The target is Regulator of ribonuclease activity B from Humibacillus xanthopallidus.

Target sequence: MDAEHLLVFPDREAAELVAEQLEAAGLEGVRVVREALAGEDDSEAHEWAVHVRTPDEPAYAVEFLAIAERHDGWYDPHPHG

Starting nanobody, numbered sequentially: QVQLQESGGGLVQAGGSLRLSCAASGGTSSIFAMAWFRQAPGKAREFAAGIDWSDGSTDYEDSVKGRFTISRDNAKNTMYLQMNSLKPEDTAVYYCAANVFSLEFMMTNPNIKIYWGKGTQVTVSS

Computed backbone of the complex, before any changes:
Amino acid sequence: MDAEHLLVFPDREAAELVAEQLEAAGLEGVRVVREALAGEDDSEAHEWAVHVRTPDEPAYAVEFLAIAERHDGWYDPHPHG
Amino acid sequence: QVQLQESGGGLVQAGGSLRLSCAASGGTSSIFAMAWFRQAPGKAREFAAGIDWSDGSTDYEDSVKGRFTISRDNAKNTMYLQMNSLKPEDTAVYYCAANVFSLEFMMTNPNIKIYWGKGTQVTVSS
Repeated sequence: MDAEHLLVFPDREAAELVAEQLEAAGLEGVRVVREALAGEDDSEAHEWAVHVRTPDEPAYAVEFLAIAERHDGWYDPHPHG
Repeated sequence: QVQLQESGGGLVQAGGSLRLSCAASGGTSSIFAMAWFRQAPGKAREFAAGIDWSDGSTDYEDSVKGRFTISRDNAKNTMYLQMNSLKPEDTAVYYCAANVFSLEFMMTNPNIKIYWGKGTQVTVSS
């Protein structure tokens, strides 16, 4: 059973770099999507989302949270909900 | 794509020392763990030493503890292995390894592709 993950970054370079690394590590469903920023305090209208699909194992969430935080991003373990 | 280049291998007498280097390039800001593995003739490749790039914590295979020291230079994206008190059983090809996940995750998750260097030969004569 697969899980879907979302890592969000304010910086396109960070998102593209992370996506490239996840693809090279053999992960599937990796894609970068440009998204409008929803926060009211932010005058910049864009953020960069990395979507990725993995086996449903809790260890991935720990790793993705760490990756997102290292690049000043955030992580959503349930992007559909 | 991350590329790894090892150097520093060679022939050394037992009791001697060598320092291996592994320079990382291409997307290196995503690397969170690096390690040295080694493969002796006729044996499987095995973990020797690893370092978590984010906090510098280290791990060593029991047979090398106290003799090998792993370290890093973040400005150069380079990992080092200082090998002291070398023994003939240390003879192997030493491979640099890296990935985007923690050292523990890299060592325990079979589904993750690890970036590998080409290897550098270390030969310890008695």

Nothing here was measured: all structures and effects on binding are computed predictions.

## Trial 1

Problem: What do the nanobody mutations F32A in CDR1 and D52R in CDR2 do together?

Solution: The pair is predicted to bind better and becomes the parent. Phe32 rests against target Arg70, which Ala32 only grazes, while position 52 has no lasting contact either way. Ser30 shifts from target Gln21 to Leu17, Val100 gains target Ile67, Phe101 gains target Ala25, and Ile112 leaves target Tyr60. The interface seems to resettle, though neither mutation can be credited alone.

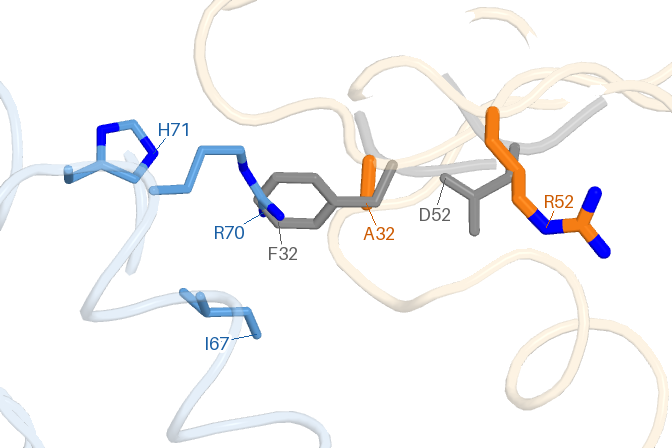
F32A and D52R with target Ile67, Arg70 and His71, showing old side chains in gray, new ones in orange and target residues in blue. Each close-up shows one of several predicted models, with close polar atoms joined by dashes; the text goes by what most predictions agree on, which may be fewer bonds.

## Trial 2

Problem: How does S30R, a long, charged side chain in CDR1, fare?

Solution: It is expected to reduce affinity sharply, so the parent stays. Ser30 touches target Leu17 and hydrogen-bonds through its backbone to target Arg70. The variant cannot be placed reliably; crowding or repulsion from Arg70 may be responsible.

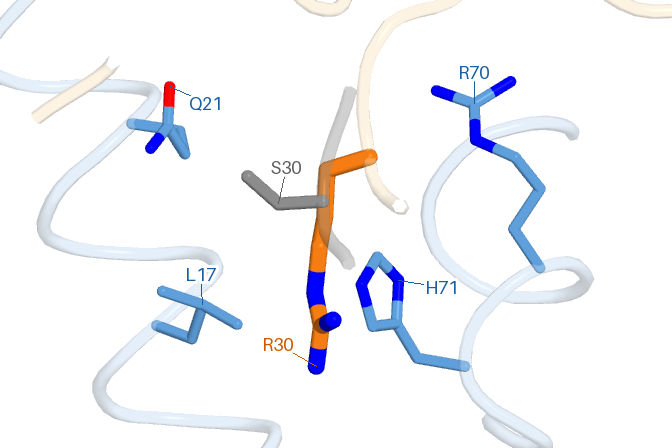
S30R with target Leu17, Gln21, Arg70 and His71.

## Trial 3

Problem: What happens when G27W puts a large ring in CDR1?

Solution: Predicted binding is about the same, and the mutation is dropped. Gly27 grazes target Leu17, whereas Trp27 covers target Leu17, Glu20, Gln21 and Ala24. Hydrogen bonds appear elsewhere, but the packing gained in trial 1 disappears, perhaps cancelling the benefit.

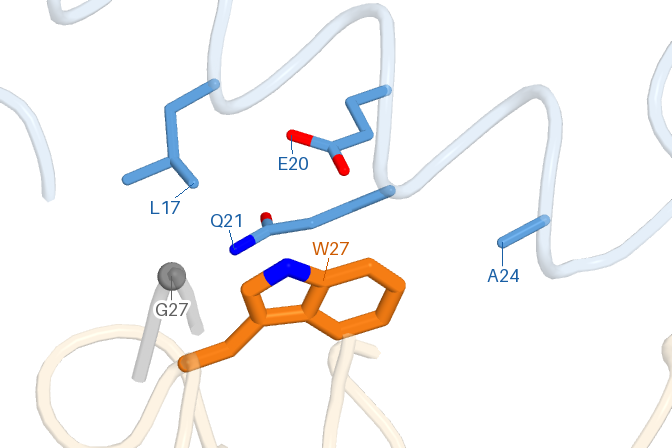
G27W with target Leu17, Glu20, Gln21 and Ala24.

## Trial 4

Problem: F101Y adds a hydroxyl in CDR3. What follows?

Solution: The variant is predicted to bind far worse and is discarded. Phe101 nestles among target Leu22, Ala25, Leu27, Glu63, Phe64 and Ile67, while Tyr101 yields no dependable complex. This largely nonpolar pocket probably accommodates a hydroxyl poorly.

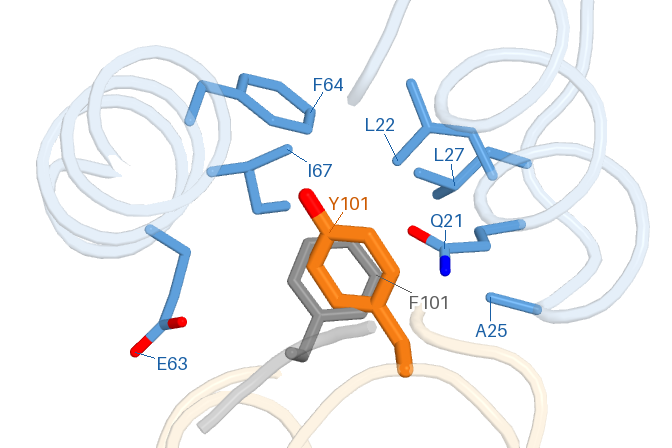
F101Y with target Leu22, Ala25, Leu27, Glu63, Phe64 and Ile67.

## Trial 5

Problem: What if F101Y comes with N111M and K113H, also in CDR3?

Solution: A far weaker binder is expected, and the parent stands. The parent's Asn111 only skims the target, but Lys113 lies against target Ala25, their backbones hydrogen-bonded. The variant's position is uncertain, and F101Y alone could explain the loss.

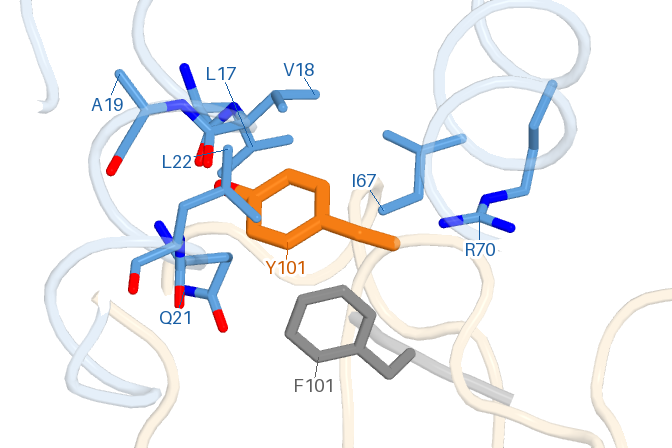
F101Y, overlaid on the parent's pose, with target residues including Gln21, Leu22 and Ile67.

## Trial 6

Problem: How do F101M and F105D in CDR3 affect binding?

Solution: They are expected to reduce affinity greatly and are not kept. Phe101 fills its pocket, and Phe105 lies on target Ala59, Tyr60 and Glu63. Without these rings, no convincing arrangement emerges. Lost packing and a negative charge near Glu63 may both contribute.

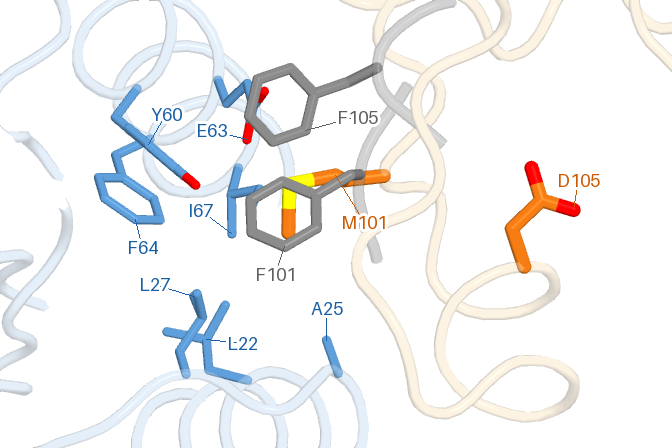
F101M and F105D with target residues including Tyr60, Glu63, Phe64 and Ile67.

## Trial 7

Problem: What comes of removing a CDR1 side chain with S30G?

Solution: This design is predicted to bind better and becomes the parent. Gly30 gives up target Leu17 but retains the backbone hydrogen bond to target Arg70. The backbones of Gly27 and Ser29 now bond to target Gln21, and Asn109 bonds to target Tyr60. Glycine's flexibility plausibly lets the loop settle closer.

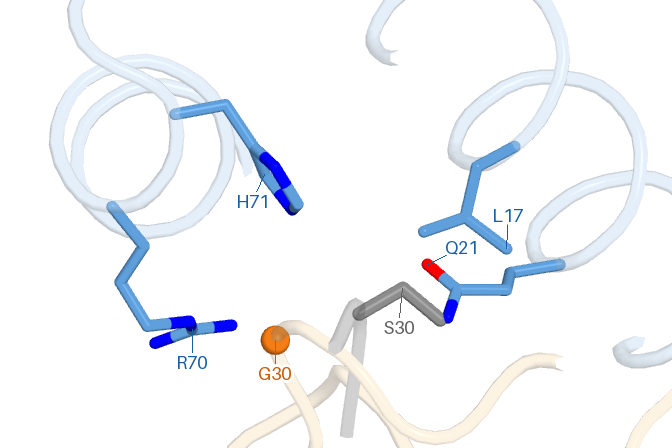
S30G with target Leu17, Gln21, Arg70 and His71.

## Trial 8

Problem: What is the effect of G27D in CDR1 with S102Y in CDR3?

Solution: The pair is predicted to bind far worse, leaving the parent unchanged. Gly27 bonds to target Gln21, and Ser102 holds target Glu63 through both backbone and hydroxyl. The variant has no trustworthy placement; tyrosine may be too long to reproduce serine's bonds, though G27D could also matter.

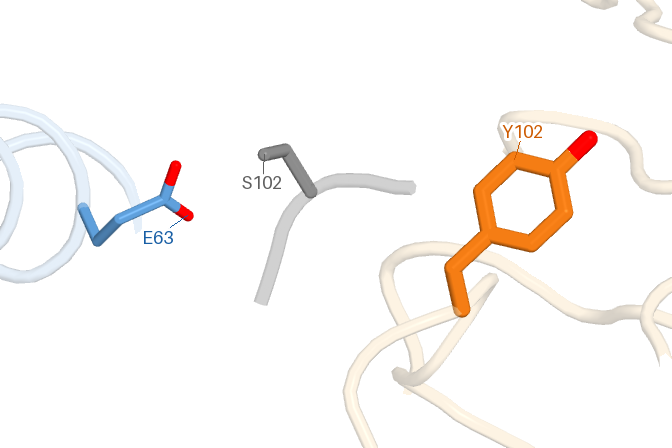
S102Y, overlaid on the parent's pose, with target Glu63.

## Trial 9

Problem: How does G27S in CDR1 combine with N109K and N111G in CDR3?

Solution: The result is expected to be a much weaker binder and is set aside. In the parent, Gly27 and Asn109 hydrogen-bond to target Gln21 and Tyr60 respectively, while Asn111 brushes the surface. With no reliable model of the new contacts, the cause remains unresolved.

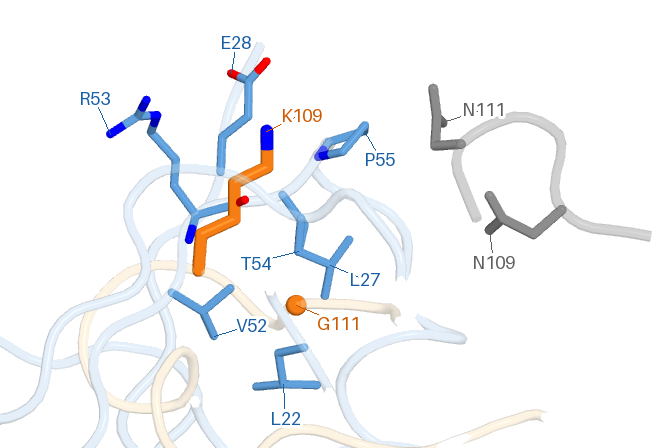
N111G and N109K, overlaid on the parent's pose, with target residues including Leu27, Glu28, Arg53 and Pro55.

## Trial 10

Problem: What does I114L, which moves a side-chain branch in CDR3, do?

Solution: It is expected to enhance affinity and is carried forward. Neither residue touches the target consistently. Neighbouring Tyr115 gains target Ala24, while Val100 loses target Ile67 and Phe101 loses target Leu22 and Ala25. These shifts do not clearly explain the gain.

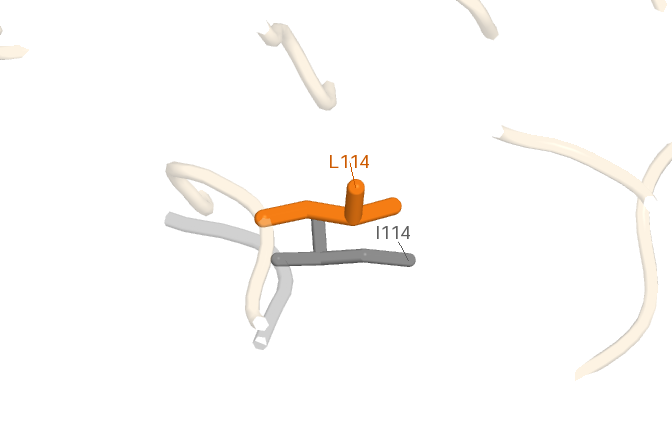
I114L, with no target residue near enough to draw.

## Trial 11

Problem: What results from F101L and Y115H in CDR3?

Solution: A far weaker binder is expected, so neither is kept. The parent's Phe101 contacts target Glu63, Phe64 and Ile67, and Tyr115 covers target Ala24. The variant finds no well-defined position. Leucine may not fill the pocket as a flat ring does, but its effect is not isolated.

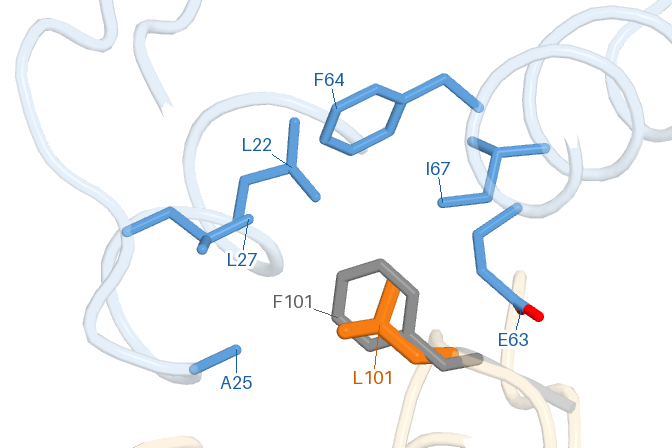
F101L with target Leu22, Ala25, Leu27, Glu63, Phe64 and Ile67.

## Trial 12

Problem: D55S removes a negative charge from CDR2. How does binding respond?

Solution: Predicted affinity is essentially unchanged, and the parent remains. Neither Asp55 nor Ser55 makes a lasting target contact, which fits the result.

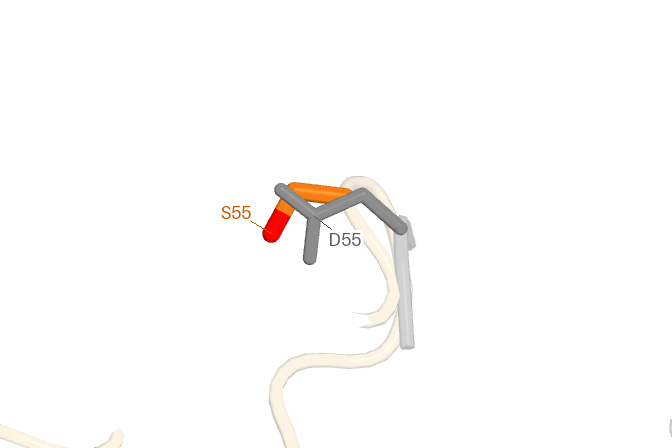
D55S, with no target residue near enough to draw.

## Trial 13

Problem: How do T108S and N111E in CDR3 fare?

Solution: Together they are expected to make a stronger binder, the new parent. Position 108 has no steady contact before or after. Asn111 grazes target Ala25, Glu111 also brushes target Tyr60, and Phe101 gains target Leu27. The benefit may be indirect and cannot be assigned to either mutation.

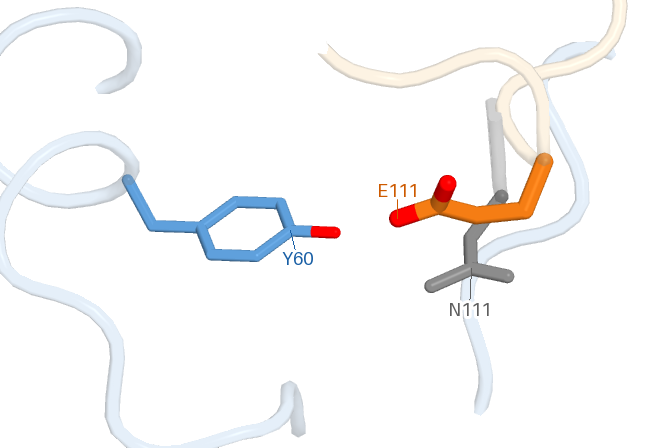
N111E with target Tyr60.

## Trial 14

Problem: What happens when V100I enlarges a nonpolar CDR3 side chain?

Solution: The variant is predicted to bind about as well and is not adopted. Like valine, Ile100 touches target Gln21 and bonds through its backbone to target Arg70. It also reaches target Leu22 and Ile67, so extra contact need not improve the prediction.

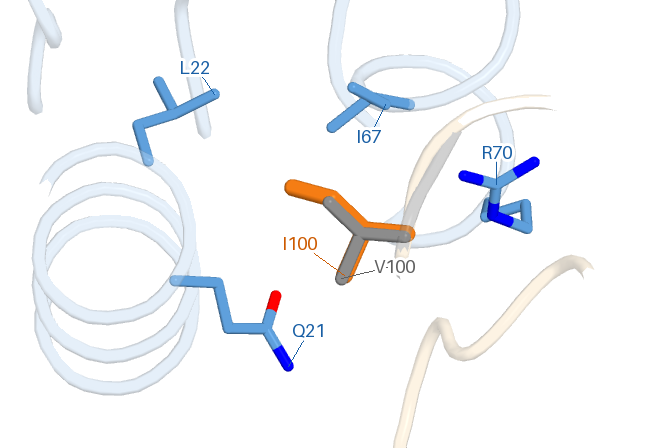
V100I with target Gln21, Leu22, Ile67 and Arg70.

## Trial 15

Problem: What if D55S and V100I are combined with N99S in CDR3?

Solution: The trio is predicted to bind better and becomes the parent. Ile100 again adds target Leu22 and Ile67, while positions 55 and 99 still lack stable contacts. D55S and V100I each changed little alone, suggesting that N99S or the combination matters, though the contacts do not show how.

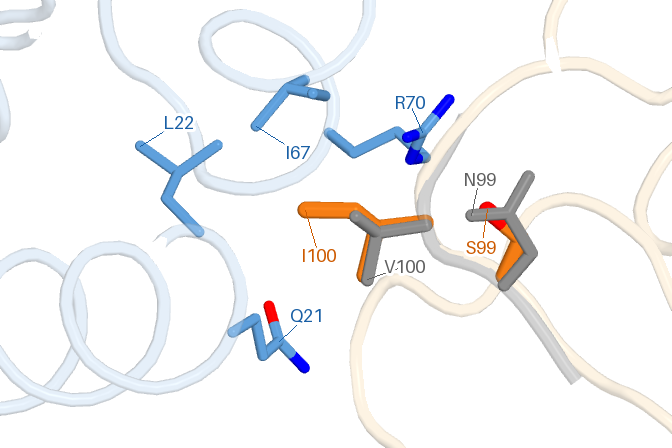
V100I and N99S with target Gln21, Leu22, Ile67 and Arg70.

## Trial 16

Problem: What do F101R, S102Y and F105H do to this CDR3?

Solution: They are expected to reduce affinity severely and are rejected. Phe101 and Phe105 supply aromatic packing, and Ser102 bonds to target Glu63. No credible complex is modelled for their replacements. Burying arginine's charge is probably costly, but any of the three could contribute.

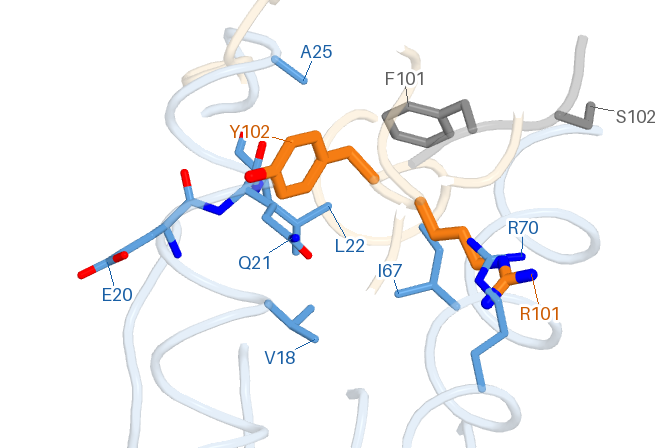
F101R and S102Y, overlaid on the parent's pose, with target residues including Gln21, Leu22, Ile67 and Arg70.

## What the target wants

The best design comes from trial 15 and is predicted to bind far better than the start. It carries S30G, F32A, D52R, D55S, N99S, V100I, T108S, N111E and I114L.

Final sequence: QVQLQESGGGLVQAGGSLRLSCAASGGTSGIAAMAWFRQAPGKAREFAAGIRWSSGSTDYEDSVKGRFTISRDNAKNTMYLQMNSLKPEDTAVYYCAASIFSLEFMMSNPEIKLYWGKGTQVTVSS

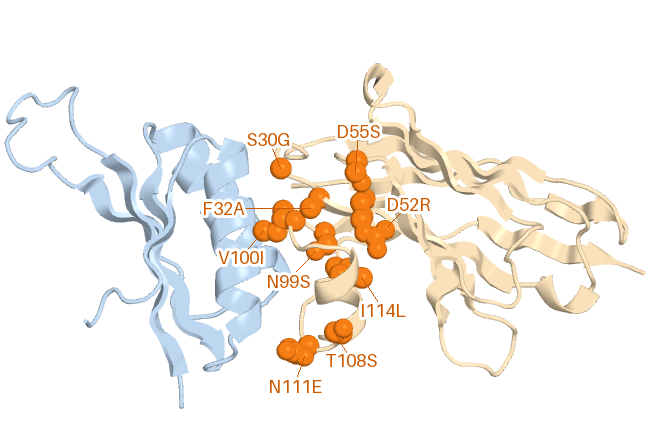
The final complex, with the target pale blue, the binder pale orange and side chains that differ from the start as orange spheres.

The predictions favor a nonpolar CDR3 core against the target's helices: Phe101 on target Glu63, Phe64, Ile67 and nearby Leu27, Phe105 on target Ala59, Tyr60 and Glu63, and valine or isoleucine at 100. Around it, small, polar Ser102 bonds to target Glu63, Lys113 pairs backbones with target Ala25, and Tyr115 covers target Ala24. In CDR1 they favor glycine at 30, with the loop's backbone bonding to target Gln21 and Arg70.

They disfavor arginine at binder position 30 and even an added hydroxyl at 101. Every variant replacing Phe101, Ser102 or Phe105 is predicted to bind far worse, although the latter two were changed only alongside other mutations. The predicted gains come from preserving these three residues and adjusting their surroundings.